# Design review: a minibinder for a Bacillales glycerophosphoryl diester phosphodiesterase

An arginine near the target's N-terminus marks this site, one of several charged residues that share the surface with histidines and aromatic patches. The target is a glycerophosphoryl diester phosphodiesterase from Bacillales, and the binder is a helical protein of 94 residues. All structures here are modeled, and every effect on binding is a prediction rather than a measurement.

Target sequence: MTIIVAHRGCSGAAPENTMAAFELALQEPAITYIELDVHLTADGVPVVIHDHTLNRTTTGTGPVGAMTFEALQQLDAGSWYSPDFAGERVPSLEEVLQLCKGKKRLAVELKTMGEYGKGVEEKVISLIQQYGMQDEIVLSSFDHDSMKLAHEIDPSITTGLIVFGKPTLLVEQLAHTGATSVSLHHAFLTPELLEQMNEAGIDIGVWTVDEPEMLQRIVSRYPDLRITTNYPDRLLQVIGAEPAATR

Starting binder sequence: MSLSPEEKQEGAALLEELKAEFAIFLSESQKAALQELIDRLRAGEEVSPMEQAFVRQLMEYRKAGMPPAEIFDNLEYLAEVVKREREREERRRR

Co-folded model of the target and the binder:
């Protein structure tokens, strides 16, 4: 069965990475994961926003890391999407954990990149432990050293490697970091890679697939794949259109 | 805030560059949507709030040297935004 990941929440229907987008995802039982992105504020609060700057998705400007959480709370994170969402805010990760605990699993991307975002691993893991959500959350990053560190801090939390490319020795890289999940750009997935991951017991998925025709091709070819999409409604339509029996 | 004339020209030039750079990963539908936005920007036409937010973000990301994966993911999403805004406009005209 296809595993549906709501990219930044139901971001095709509400502003990405807001409580509104997450609440829409909670209303759909077929969505398995809510995916979201985390940065640190100047005062060390994990906050939910994709860009390292405020400019695209809020009324603010400049680096997220230069703002306190209190200052971020003054910004509108919804009106860029539509006036109907004016008043949405940049959430703290803690607020999203409180909303989702016991209701839906989370795929939490740490926006670590080399020296950027240092310390976010400990802050995020401390919150996960505080809420007892170790079994409800997968941590992931493009920075695979960040995921190795996260695994060292708390090996009970599933970690994942995000990849744009087709690396060799992927099973060995996963073993080295302790990660048991991989999220690959859909262009690089092959049946052989999928079989290799399945045989190694590695959870594999693809991002970001939004076009209905591409969703159809991927679901038909890889019927049990984890798919990250901005449009869970389109993916649901594709899954519902699959023949009940292939004859 | 509306894109300035300078931002429209810079944005159009960037989108042409990115469309070419990532061409093998883009569908024909996605390329057509991006080209339609490029043409509107070069003509100095207004674009939707979502379209201008993504255009500014991509310009900022390119200046900052952000990784290709971050740039491409948002380029793909912008193509979908363009298609949805066109559908909305067509329904309103009826």

That arginine, target R8, forms a salt bridge with binder D73 on helix 4, while binder helix 3 lies along target D51, R56 and W80. Each variant is compared with the reference, the best design so far.

## 1. M50→A and F72→H

Binder M50, on helix 3, rests against target W80 and Y81, and F72, on helix 4, meets target F164 and H185. In silico, the variant's affinity declines sharply relative to the reference, which remains the starting design. No reliable pose emerges. Both changes probably give up hydrophobic contact, but their effects cannot be separated.

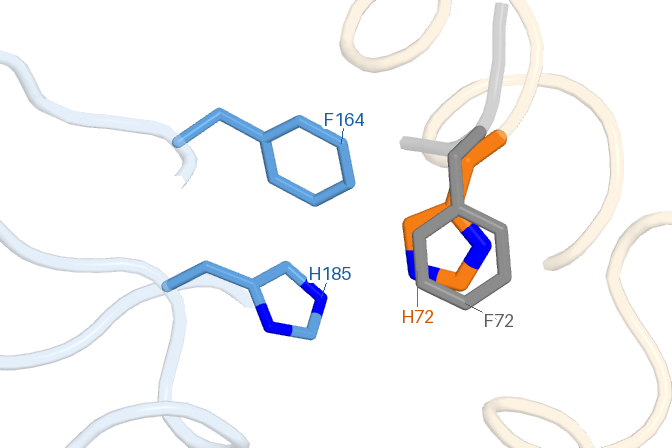
Binder F72→H beside target F164 and H185, with the old side chain gray, the new one orange and target residues blue. Throughout, dashed lines are the polar contacts of just the one model drawn; the text counts only contacts that most of the models share.

## 2. M50→Q

This change replaces only the methionine facing target W80 and Y81. The modeled complex shows impaired binding, and the change is dropped. The binder's placement is uncertain; in this background, a polar amide may suit the two aromatic rings less well than methionine.

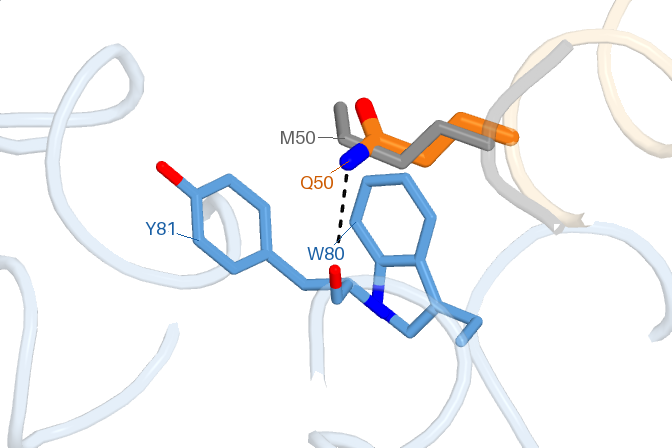
Binder M50→Q beside target W80 and Y81.

## 3. M66→Q and Y77→E

The binder is altered at loop residue M66, which touches target H52 and M113, and at Y77 on helix 4, which lies against target N230 and Y231 and hydrogen-bonds to the S11 backbone. Its predicted grip is greatly loosened, so the reference stands. With no dependable pose, lost nonpolar surface and the added charge are only plausible causes.

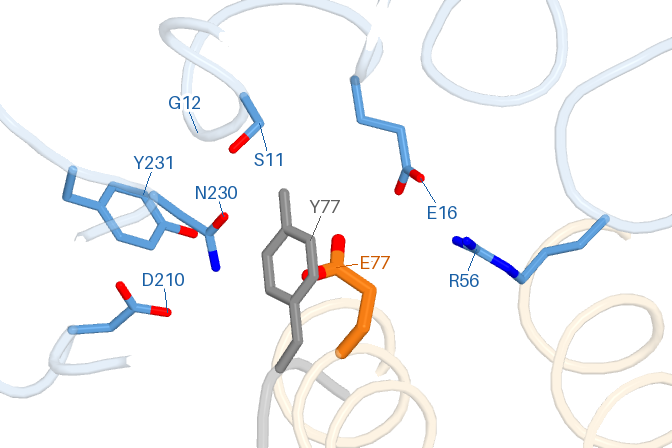
Binder Y77→E among target residues including S11, D210, N230 and Y231.

## 4. I24→P and Y77→F

Binder I24, on helix 1, has no steady target contact, while Y77 meets target S11, N230 and Y231. Against the reference, the variant wins on predicted affinity, and both changes carry forward.

F77 touches the same residues without the hydrogen bond, so the hydroxyl appears dispensable. Binder N74 gains a hydrogen bond to target R8, and binder E76 loses one to target H185. Phenylalanine may be easier to bury, or proline may reshape helix 1; neither change is tested alone.

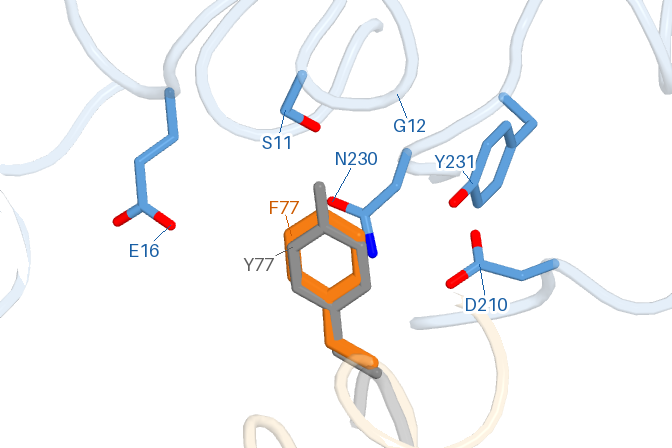
Binder Y77→F near target S11, N230 and Y231.

## 5. S27→F and M66→P

Both positions lie in binder loops: S27 hydrogen-bonds to target E211, and M66 contacts target H52 and M113. With these changes in place, computed binding is far weaker than for the reference, and neither is kept. The model finds no convincing arrangement. Phenylalanine cannot supply serine's hydrogen bond and proline restricts the backbone, so either could be responsible.

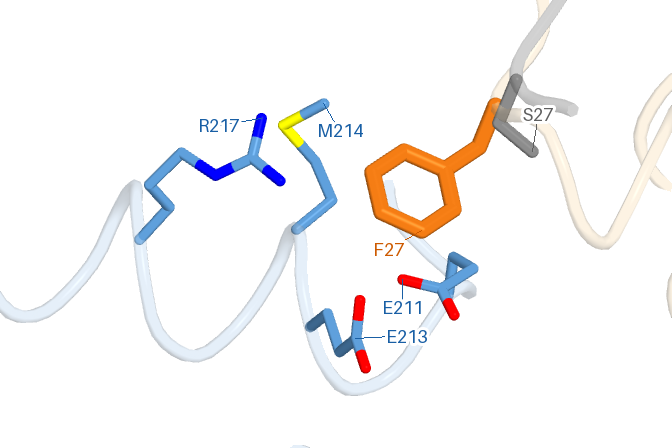
Binder S27→F near target E211, E213, M214 and R217.

## 6. N74→Q

Binder N74, on helix 4, hydrogen-bonds to target R8, and this change lengthens it by one carbon. The variant is predicted to bind about as strongly as the reference, so N74 stays.

Q74 keeps the bond and reaches target H50. Binder Q57 gains hydrogen bonds to target D51 and R56, as does binder E76 to target H185. However, binder F54 leaves target R56, and binder Y61 loses its packing with target D51 and H52. The gains and losses may cancel.

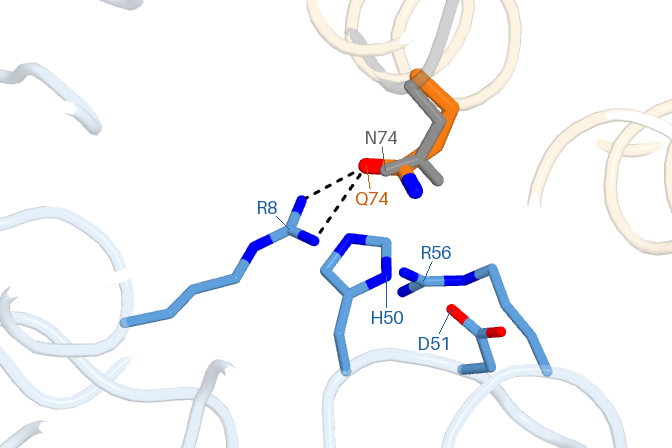
Binder N74→Q with target R8, H50, D51 and R56.

## 7. S27→K and E60→D

Binder S27 hydrogen-bonds to target E211, and E60, on helix 3, to target T53 and N55. Computed affinity falls steeply, and the reference is retained. No trustworthy pose shows why. Aspartate may be too short for glutamate's bonds, or lysine may fit the loop poorly despite complementing the charge of E211.

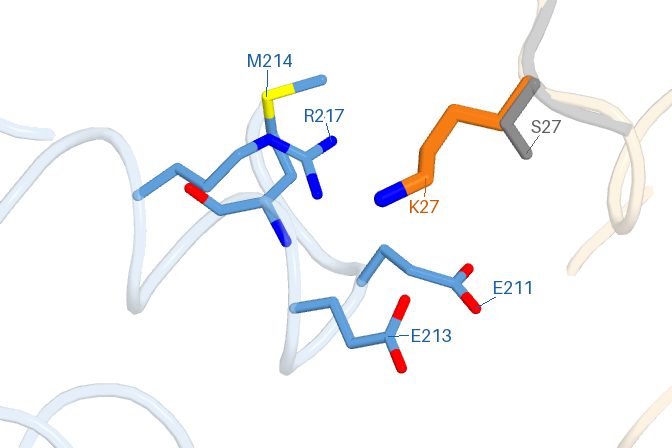
Binder S27→K near target E211, E213, M214 and R217.

## 8. Y61→M and F77→E

Binder Y61, on helix 3, hydrogen-bonds to target D51 and leans on H52, while binder F77 meets target S11, N230 and Y231. Following these changes, the modeled complex shows severely impaired binding, and both are discarded. The pose is unresolved. Both variants with glutamate at 77 fare badly, suggesting that an acid is unwelcome there, although each carries a second change.

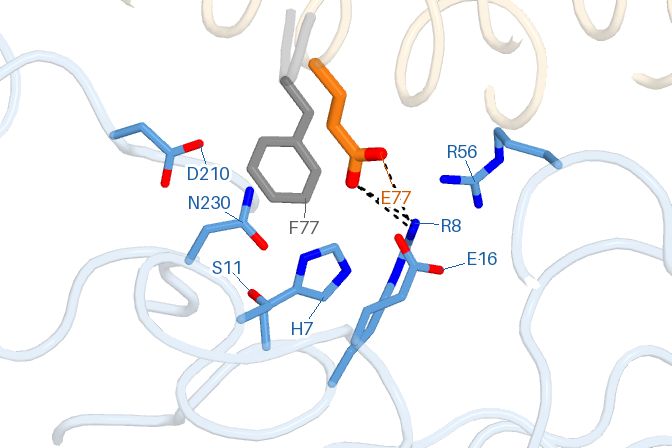
Binder F77→E among target residues including S11, E16, D210 and N230.

## 9. M50→Q and F72→L

The binder is altered at M50, against target W80 and Y81, and at F72, against target F164 and H185. Its predicted grip tightens, and this variant becomes the reference.

Both new side chains keep those partners. Binder F25 now reaches target F164, and binder Q57 and E76 gain hydrogen bonds to target D51 and H185, respectively. Packing against target H52 and the bond from binder N74 to target R8 are lost. Since M50→Q alone is unfavorable in the starting design, its effect may depend on context, or the smaller leucine may let the binder settle enough to outweigh it.

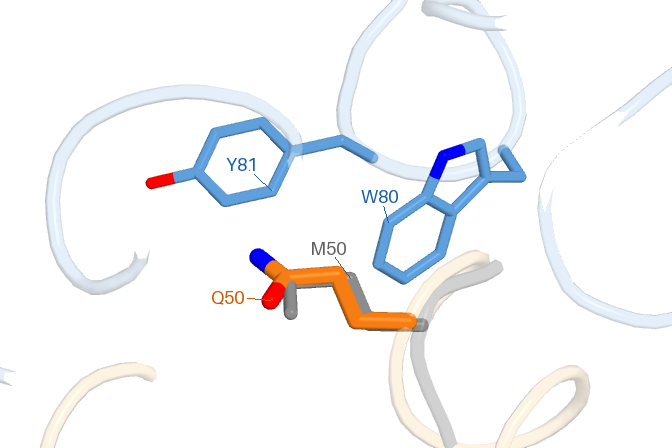
Binder M50→Q with target W80 and Y81.

## 10. F54→M

Binder F54, on helix 3, lies against target R56. The variant wins on predicted affinity by a wide margin and becomes the reference.

M54 still touches R56, but the pose shifts. Binder Q50 trades packing against target W80 and Y81 for a hydrogen bond to the W80 backbone. Binder Y61 regains target H52, binder S27 settles against target E211, and binder A53 leaves R56. Flexible methionine may permit a seating that the rigid ring hinders.

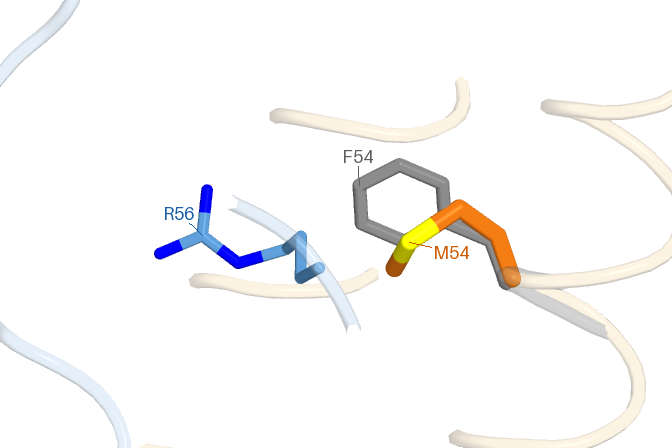
Binder F54→M beside target R56, with the old binder laid onto the new pose.

## 11. E70→D

Binder E70, on helix 4, forms a salt bridge with target K111 and sits near the like-charged target D51. With aspartate in place, predicted binding is far weaker, so E70 stays.

D70 only grazes target H50 and K111. Some contacts form elsewhere, but binder S27, Q50 and M54 lose theirs with target E211, W80 and R56. The charge is unchanged, so the likely problem is reach.

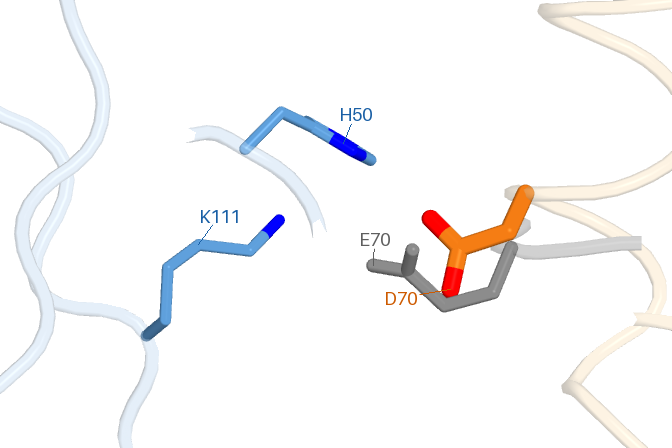
Binder E70→D with target H50 and K111.

## 12. S27→K and Q50→I

Binder S27 rests on target E211, and binder Q50 bonds to the backbone of target W80. The variant is expected to bind much less strongly than the reference and is set aside.

K27 still touches E211, though without a salt bridge, and I50 merely brushes target R56. Isoleucine's side chain cannot hydrogen-bond, which may explain the loss, but lysine could contribute too.

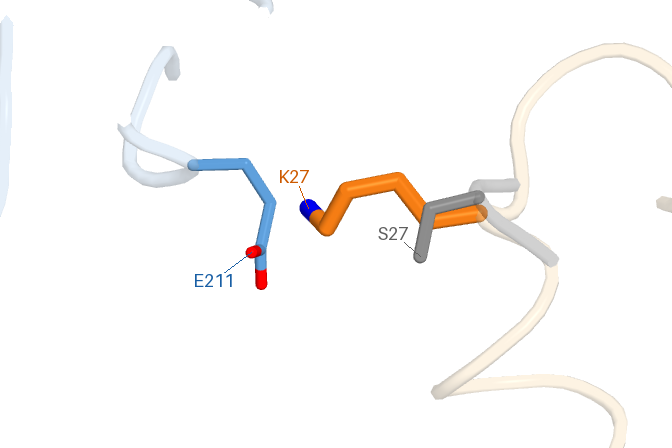
Binder S27→K beside target E211.

## 13. D73→H

Binder D73 pairs with target R8, close to the acidic target D51. In silico, affinity drops far below that of the reference, and D73 is retained. The variant cannot be placed reliably. Histidine lacks the negative charge, and losing the salt bridge probably outweighs any relief from repulsion by D51.

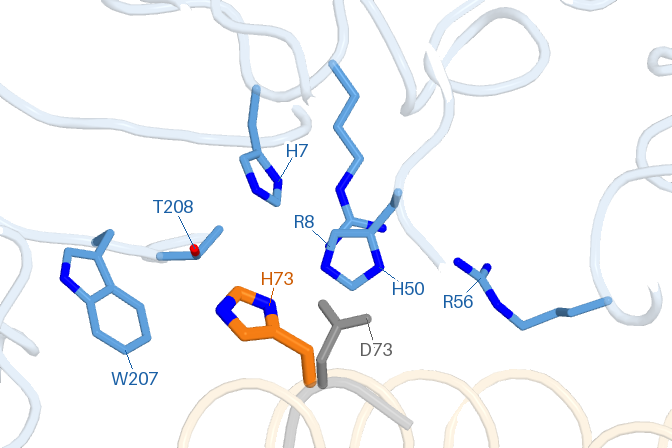
Binder D73→H among target residues including R8, H50, W207 and T208.

## 14. Q57→E and Y61→F

On helix 3, binder Q57 hydrogen-bonds to target D51, and binder Y61 lies against target H52. Following these changes, predicted binding is greatly impaired, and the reference holds. There is no clear pose to inspect. Glutamate would set one acid against another, a plausible cause, although the missing tyrosine hydroxyl may also matter.

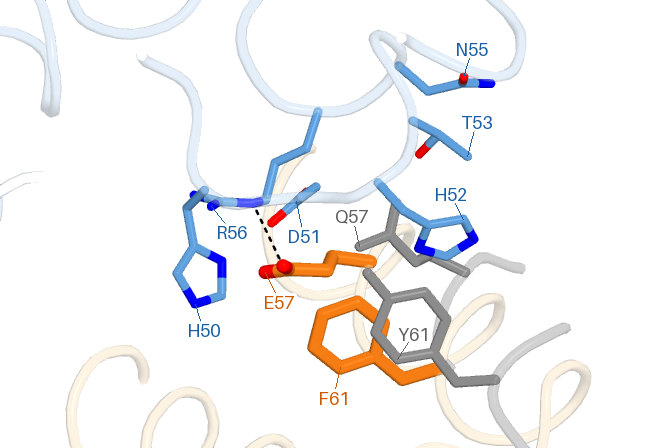
Binder Q57→E and Y61→F near target residues including D51, H52 and R56.

## What this target wants from a binder

The best design is variant 10, which carries I24→P, M50→Q, F54→M, F72→L and Y77→F. It is predicted to bind far better than the start, with a confidently modeled interface.

Final binder sequence: MSLSPEEKQEGAALLEELKAEFAPFLSESQKAALQELIDRLRAGEEVSPQEQAMVRQLMEYRKAGMPPAEILDNLEFLAEVVKREREREERRRR

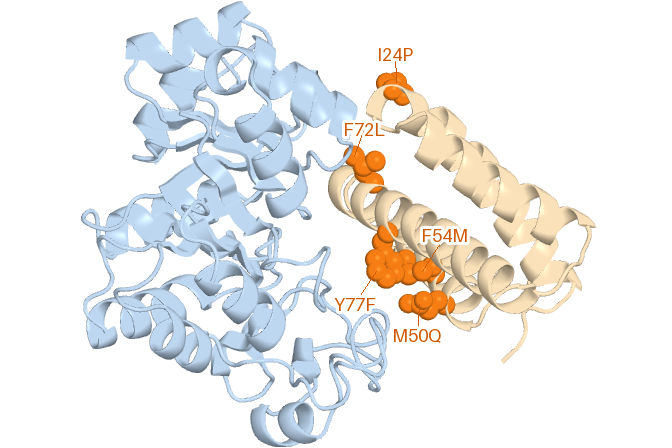
The final complex, with the target pale blue, the binder pale orange and side chains that differ from the start as orange spheres.

Single changes give the clearest guidance. The predictions favor binder aspartate at 73 for target R8, glutamate at 70 to reach target K111, and methionine over phenylalanine at 54 against target R56.

The favored model also covers the target patch around F142, F164 and F188 with nonpolar binder F25, P68, A69 and L72. Neutral amides at binder 50 and 57 bond to the target's W80 backbone and D51, and binder Y61 and M66 meet target H52. Binder F77 ends up against target R56 and W80, having left its earlier partners.

The predictions argue against shortening binder E70 or replacing D73 with histidine. Less firmly, because the evidence comes from paired changes, they disfavor acids at 57 and 77, large residues at 27, and the replacements tried at 61 and 66. Position 50 is best judged in context, since glutamine appears there in both a losing and a winning variant.